# Reshaping a nanobody against 7,8-dihydroneopterin aldolase

The target, 7,8-dihydroneopterin aldolase from Bacteroidales: MTTTIEINRLRLYAFHGVLPREREVGNEFEVTLHLECDMTEAMTCDRLDGTVSYADVIELVKAEMAVPSQLLEHVAWRIKSAVERDLPKVTGGYIKVAKLRPPVTAQLESAAVTLKWNNNG

The starting binder, a 119-residue nanobody: EVQLVESGGGLVQAGGSLRLSCAASGFTFSDNWMGWYRQAPGKQRVVVASISSKGYTVYPDSVKGRFTISRDNAKNTVYLQMNSLKPEDTAVYYCAKLTLEDGVWYPHWGQGTQVTVSS

The site had two parts. Binder CDR1 and CDR2 faced a helical surface, where the target's acidic D56, E59 and E64 lay among nonpolar L60 and A63. CDR3 reached a target strand carrying L12 and Y13. Numbering is sequential along each chain, with no antibody scheme.

All structures and outcomes came from comparing computed models, with nothing measured.

## CDR2 and the acidic helices

The first variant replaced Y with R at position 56, in CDR2, and its predicted engagement with the target was enhanced. The tyrosine had hydrogen-bonded to target E64 and R85. Arginine kept touching target L60 and A63 and formed a salt bridge with D86. That pairing apparently outweighed both the nearby positive charge of target R85 and the lost hydrogen bonds, including one from binder S52 to target E59. This became the current lead.

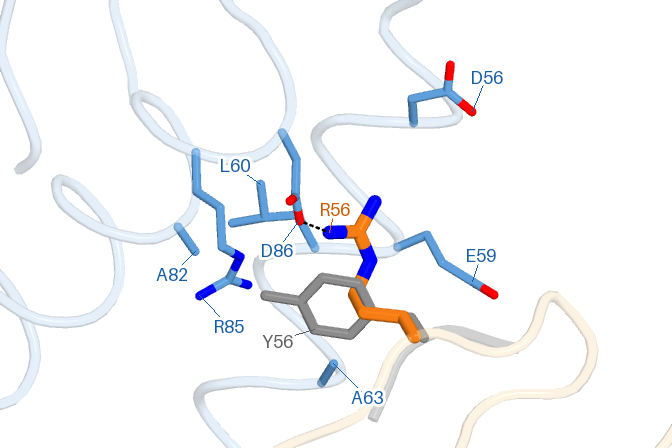
Y to R at position 56, with the old side chain gray, the new one orange, and target D56, E59, L60, A63, A82, R85 and D86 blue. In every panel, a dashed line is a polar contact in that particular model; the text goes by what most predictions agree on, which may be fewer bonds.

For K to N at position 54 with V to L at position 104, predicted binding was far lower. In CDR2, lysine had formed a salt bridge with target D56, while the CDR3 valine rested on target Y13. The variant could not be placed reliably. Losing a positive charge beside an acid may have hurt, but the two effects could not be separated.

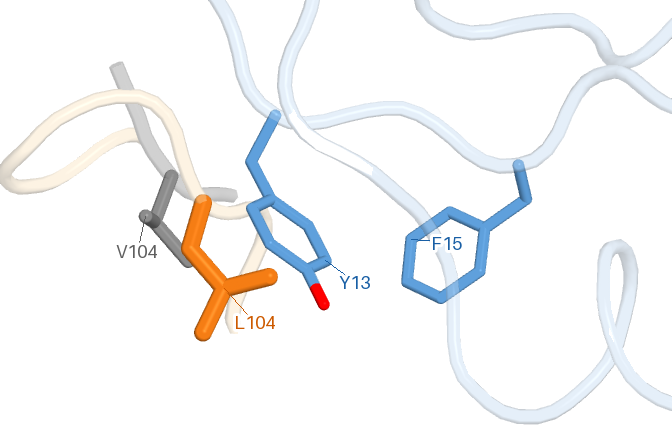
V to L at position 104, with target Y13 and F15.

Carrying S to A at position 52, the binder was predicted to bind far less readily. This CDR2 serine had lain against target E59, and no dependable pose emerged without it. Its hydrogen bond was already gone in the current lead, so the contacts did not explain so large a drop.

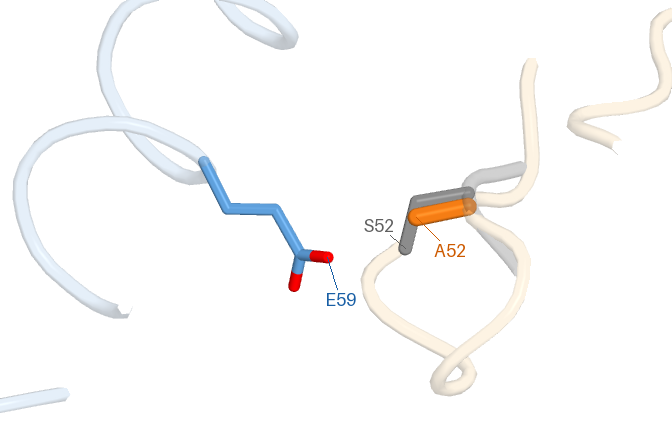
S to A at position 52, with target E59.

## Nonpolar contacts around target K62 and A63

As far as modelled binding went, L to Q at position 100 was detrimental. The CDR3 leucine had touched both L12 and K62 of the target. Glutamine added a hydrogen bond to K62 but lost L12, suggesting that the nonpolar contact was worth more than the new polar one.

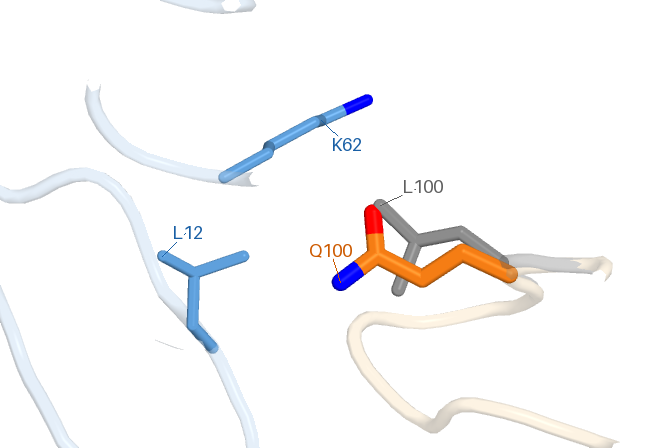
L to Q at position 100, with target L12 and K62.

When the binder took on R to H at position 56 and V to F at position 58, its expected engagement was severely impaired. Arginine had paired with target D86, and valine had nestled against target A63, E64 and V67. No convincing complex formed. Histidine is shorter and mostly uncharged, and phenylalanine may have crowded the surface, so either could have been responsible.

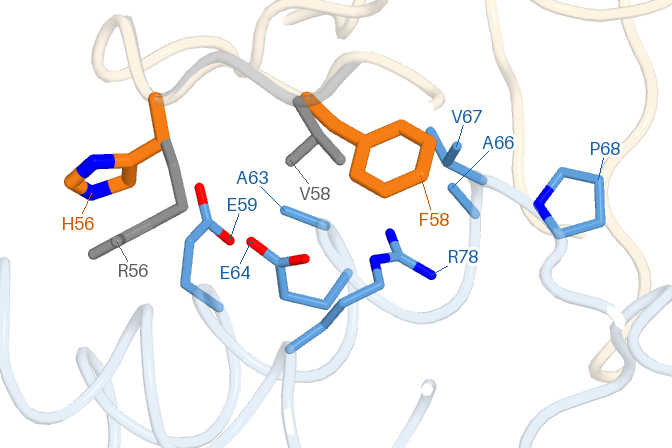
R to H at position 56 and V to F at position 58, laid onto the earlier pose, with target E59, A63, E64, A66, V67, P68 and R78.

## CDR3 and the target's strands

For G to F at position 103, computed binding was higher. Glycine had offered only a backbone hydrogen bond to target Y13. Phenylalanine kept it and laid its ring against target R11, L12, Y13 and E28, probably helping by covering more of the strand surface. This variant became the current lead.

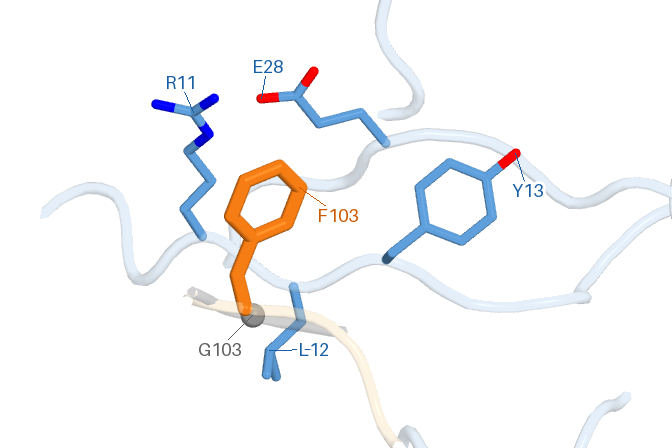
G to F at position 103, with target R11, L12, Y13 and E28.

With L to G at position 98 and F to G at position 103, the binder was predicted to bind more readily. Position 98 made no consistent target contact before or after, and the restored G103 only grazed target R11. The pose shifted, however. Binder S50 gained a hydrogen bond to the backbone of target A63, and the backbone of binder S53 gained one to target E59. Binder W33 moved from target E59 and K62 to A66, and binder K54 also left E59.

Both replacements were carried forward. The new lead differed from the first variant only by G98, so that glycine was useful, perhaps because it let CDR3 bend differently.

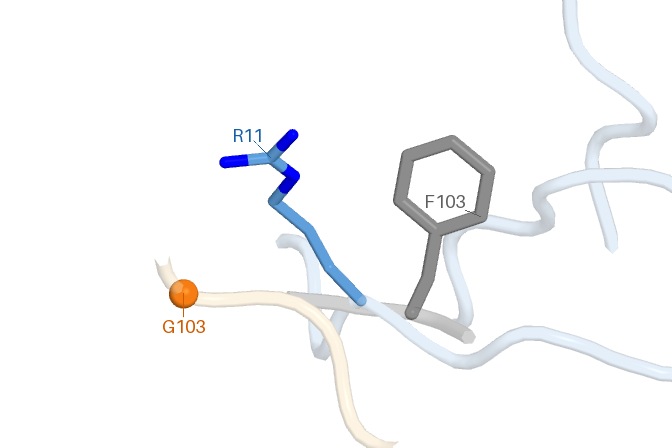
F to G at position 103, with the old binder laid onto the new pose and target R11 drawn.

## Small side chains facing the helix

In terms of predicted binding, S to A at position 52 together with S to N at position 53 was beneficial. Both serines had touched target E59, with S53 hydrogen-bonding to it. Asparagine stayed against E59 and reached a hydrogen bond to target D56, while alanine only brushed the helix. Binder W33 gained a backbone hydrogen bond to target E59 and regained contact with K62.

The pair joined the current lead. The same alanine had fared badly alone, so the shifted pose or its new neighbor probably made it acceptable.

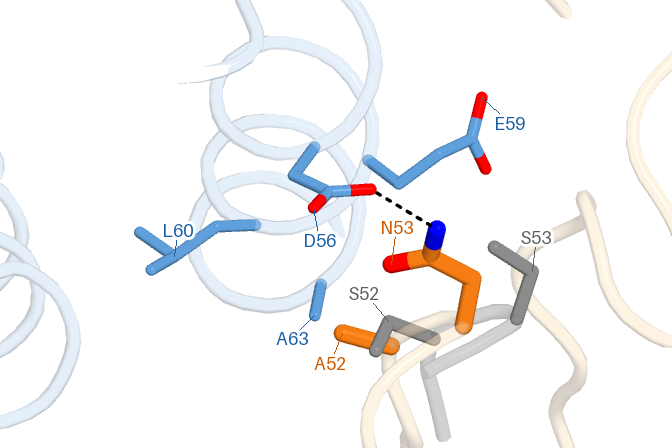
S to A at position 52 and S to N at position 53, with target D56, E59, L60 and A63.

When the binder took on D to S at position 31 and S to N at position 50, its modelled engagement was greatly impaired. The CDR1 aspartate had hardly met target E59, whereas the CDR2 serine had hydrogen-bonded to the backbone of target A63. The variant found no reliable pose. Asparagine may have been too large for that close approach, though neither replacement was tried alone.

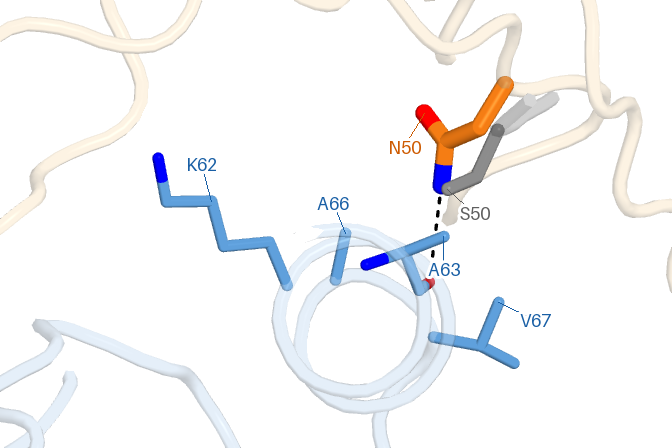
S to N at position 50, with target K62, A63, A66 and V67.

## Aromatic residues in CDR3 and CDR2

For W to Q at position 105, predicted binding was lower. In the current lead, this CDR3 tryptophan made backbone hydrogen bonds with target R11 and Y13 and leaned on L12 and K62. Glutamine kept all of these, yet binder R56 lost its salt bridge to target D86, and binder V58 left target A63. The large ring may have helped seat the whole nanobody.

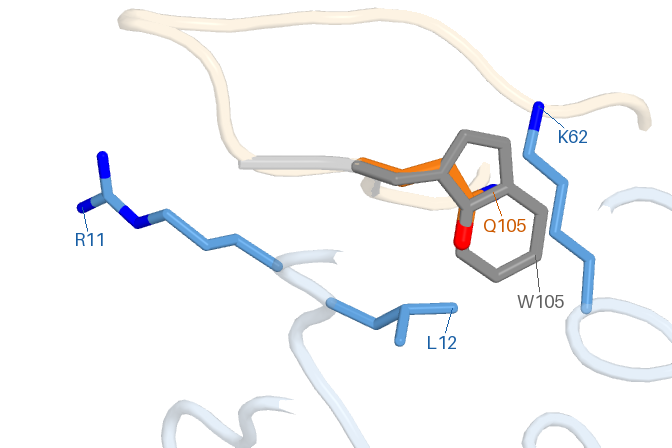
W to Q at position 105, with target R11, L12 and K62.

Given Y to F at position 59, the binder was expected to bind about as before. Both rings only skimmed target V67, so the hydroxyl seemed to add little. The current lead kept its tyrosine.

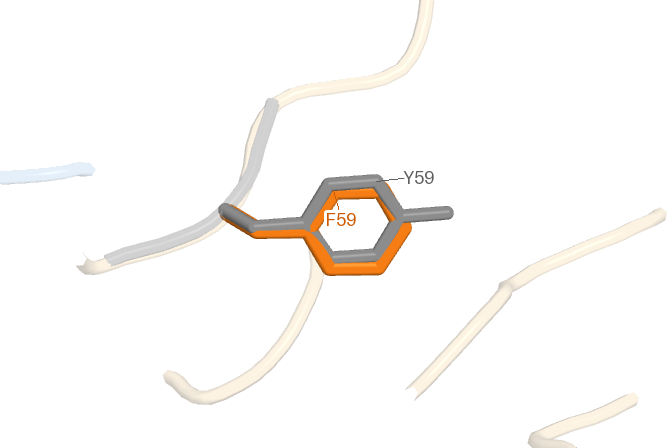
Y to F at position 59, with no target residue near enough to draw.

As far as computed binding went, Y to R at position 106 was roughly neutral. Either CDR3 side chain lay against target Y13, suggesting that arginine's long chain could stand in for a ring. Binder D102 lost its backbone hydrogen bond to target R11, and the replacement was not kept.

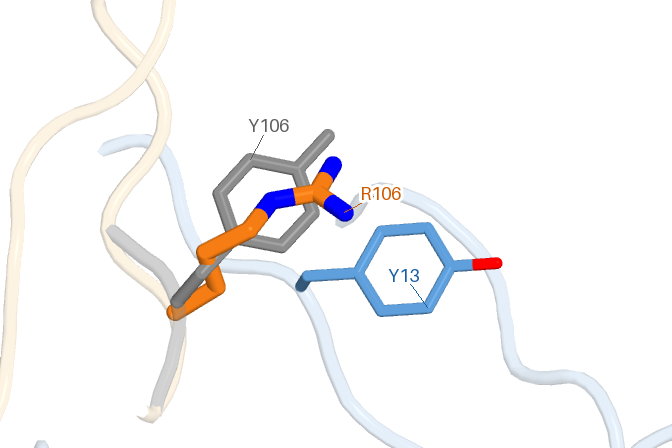
Y to R at position 106, with target Y13.

## Around target E59 and along the strands

With N to R at position 32 and N to I at position 53, predicted engagement was badly impaired. In CDR1, arginine lost the faint contact that N32 had made with target E59. Isoleucine still touched E59 but could not supply the hydrogen bond to target D56. Binder W33 also lost its hold on target E59, K62 and A63, and new contacts elsewhere did not compensate. A nonpolar side chain between two acids was a plausible cause, though not an isolated one.

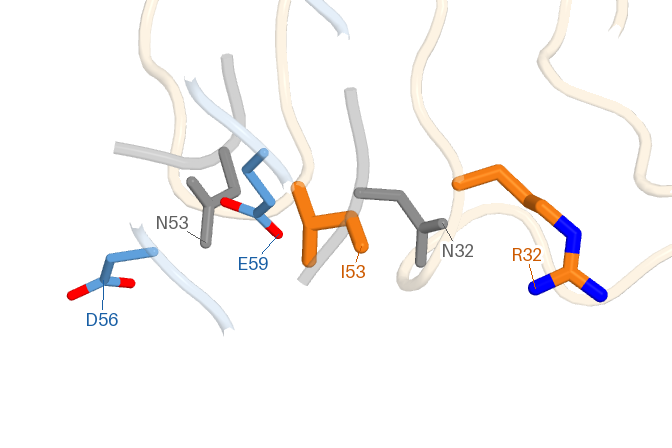
N to R at position 32 and N to I at position 53, with target D56 and E59.

For A to F at position 52 with Y to W at position 59, modelled binding was far lower. Alanine had lightly touched target E59, L60 and A63, and tyrosine had just reached target V67. No trustworthy pose remained. Both replacements added bulk, and light contact need not have meant spare room.

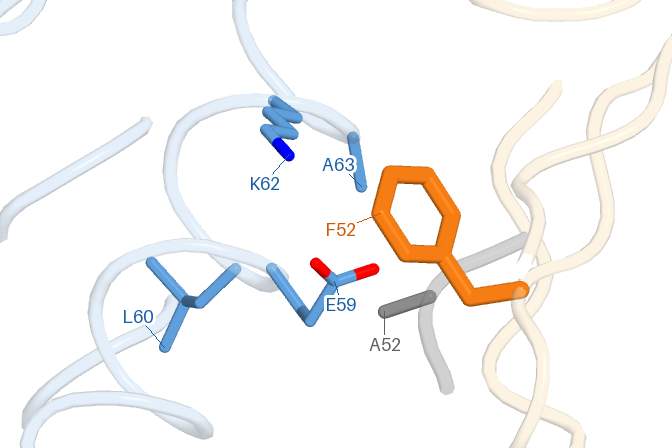
A to F at position 52, with target E59, L60, K62 and A63.

Bearing A to Y at position 52 and V to E at position 104, the binder was predicted to bind far less readily. Alanine had sat close to the helix, while valine now covered target R11, L12, Y13 and E28, the patch once occupied by binder F103. The variant had no well-defined placement, which could have reflected crowding at 52, charge at 104, or both.

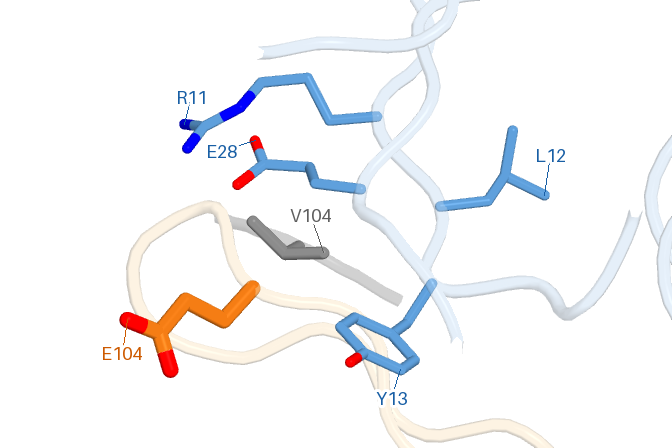
V to E at position 104, laid onto the earlier pose, with target R11, L12, Y13 and E28.

In terms of expected binding, N to L at position 32 was about neutral. Both side chains made only glancing contact with target E59, so polarity seemed to matter little here. The current lead stayed unchanged.

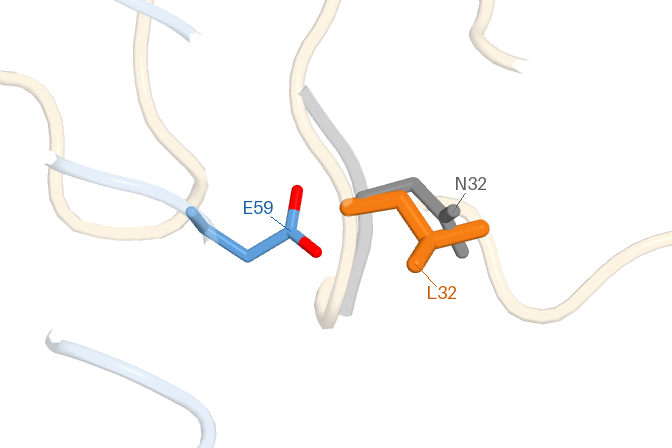
N to L at position 32, with target E59.

When the binder took on V to E at position 104 alone, its predicted engagement was severely impaired. Valine's fit against the strands gave way to an uncertain pose, so this replacement could do the damage without tyrosine at 52. Glutamate probably paid for burying a charge against target L12 and Y13, close to the negative E28.

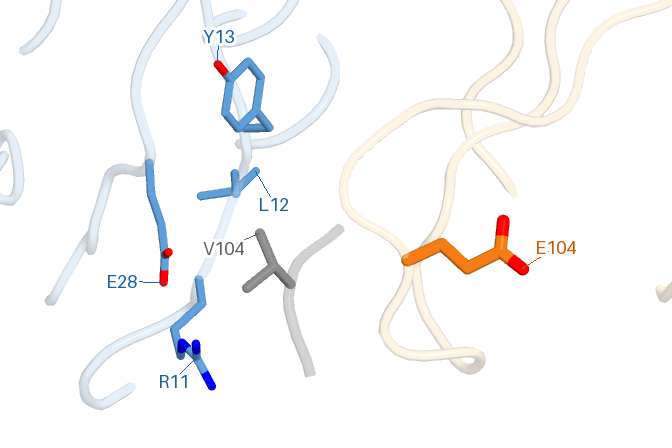
V to E at position 104 alone, laid onto the earlier pose, with target R11, L12, Y13 and E28.

## The whole interface

The best design overall: EVQLVESGGGLVQAGGSLRLSCAASGFTFSDNWMGWYRQAPGKQRVVVASIANKGRTVYPDSVKGRFTISRDNAKNTVYLQMNSLKPEDTAVYYCAKGTLEDGVWYPHWGQGTQVTVSS

It carried A52, N53, R56 and G98. Its interface was confidently modelled, and its predicted binding was far better than that of the starting nanobody.

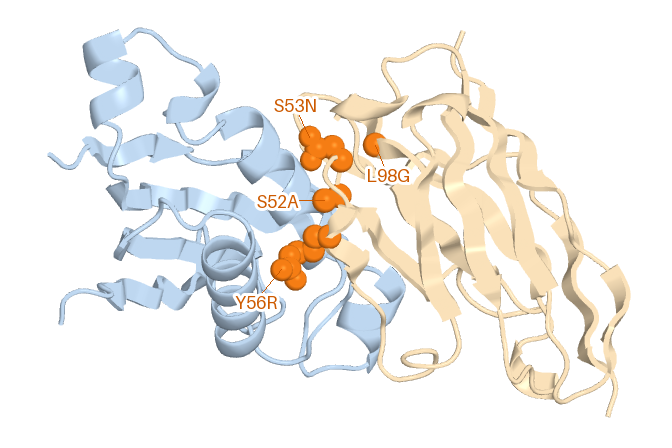
The final complex, with the target pale blue, the binder pale orange and side chains that differ from the start as orange spheres.

Against the helices, the predictions favored polar or positive partners for the target's acids: binder R56 for target D86, and binder N53 and K54 beside target D56. Binder W33 and V58 supplied nonpolar contact around target A63, alongside small residues at binder positions 50 and 52.

Against the strands, they favored a compact nonpolar V104 and a large aromatic W105 in the binder, with CDR3's backbone hydrogen-bonded to target R11 and Y13. Glycine was preferred at binder position 98 despite having no lasting target contact, while positions 32, 59 and 106 each tolerated a replacement.

The predictions argued most clearly against glutamate at 104, and also against glutamine at 105 or, in the earlier pose, at 100. On the weaker evidence of paired replacements, they discouraged extra bulk at 50, 52 and 58, a nonpolar residue at 53, and loss of positive charge at 54 or 56.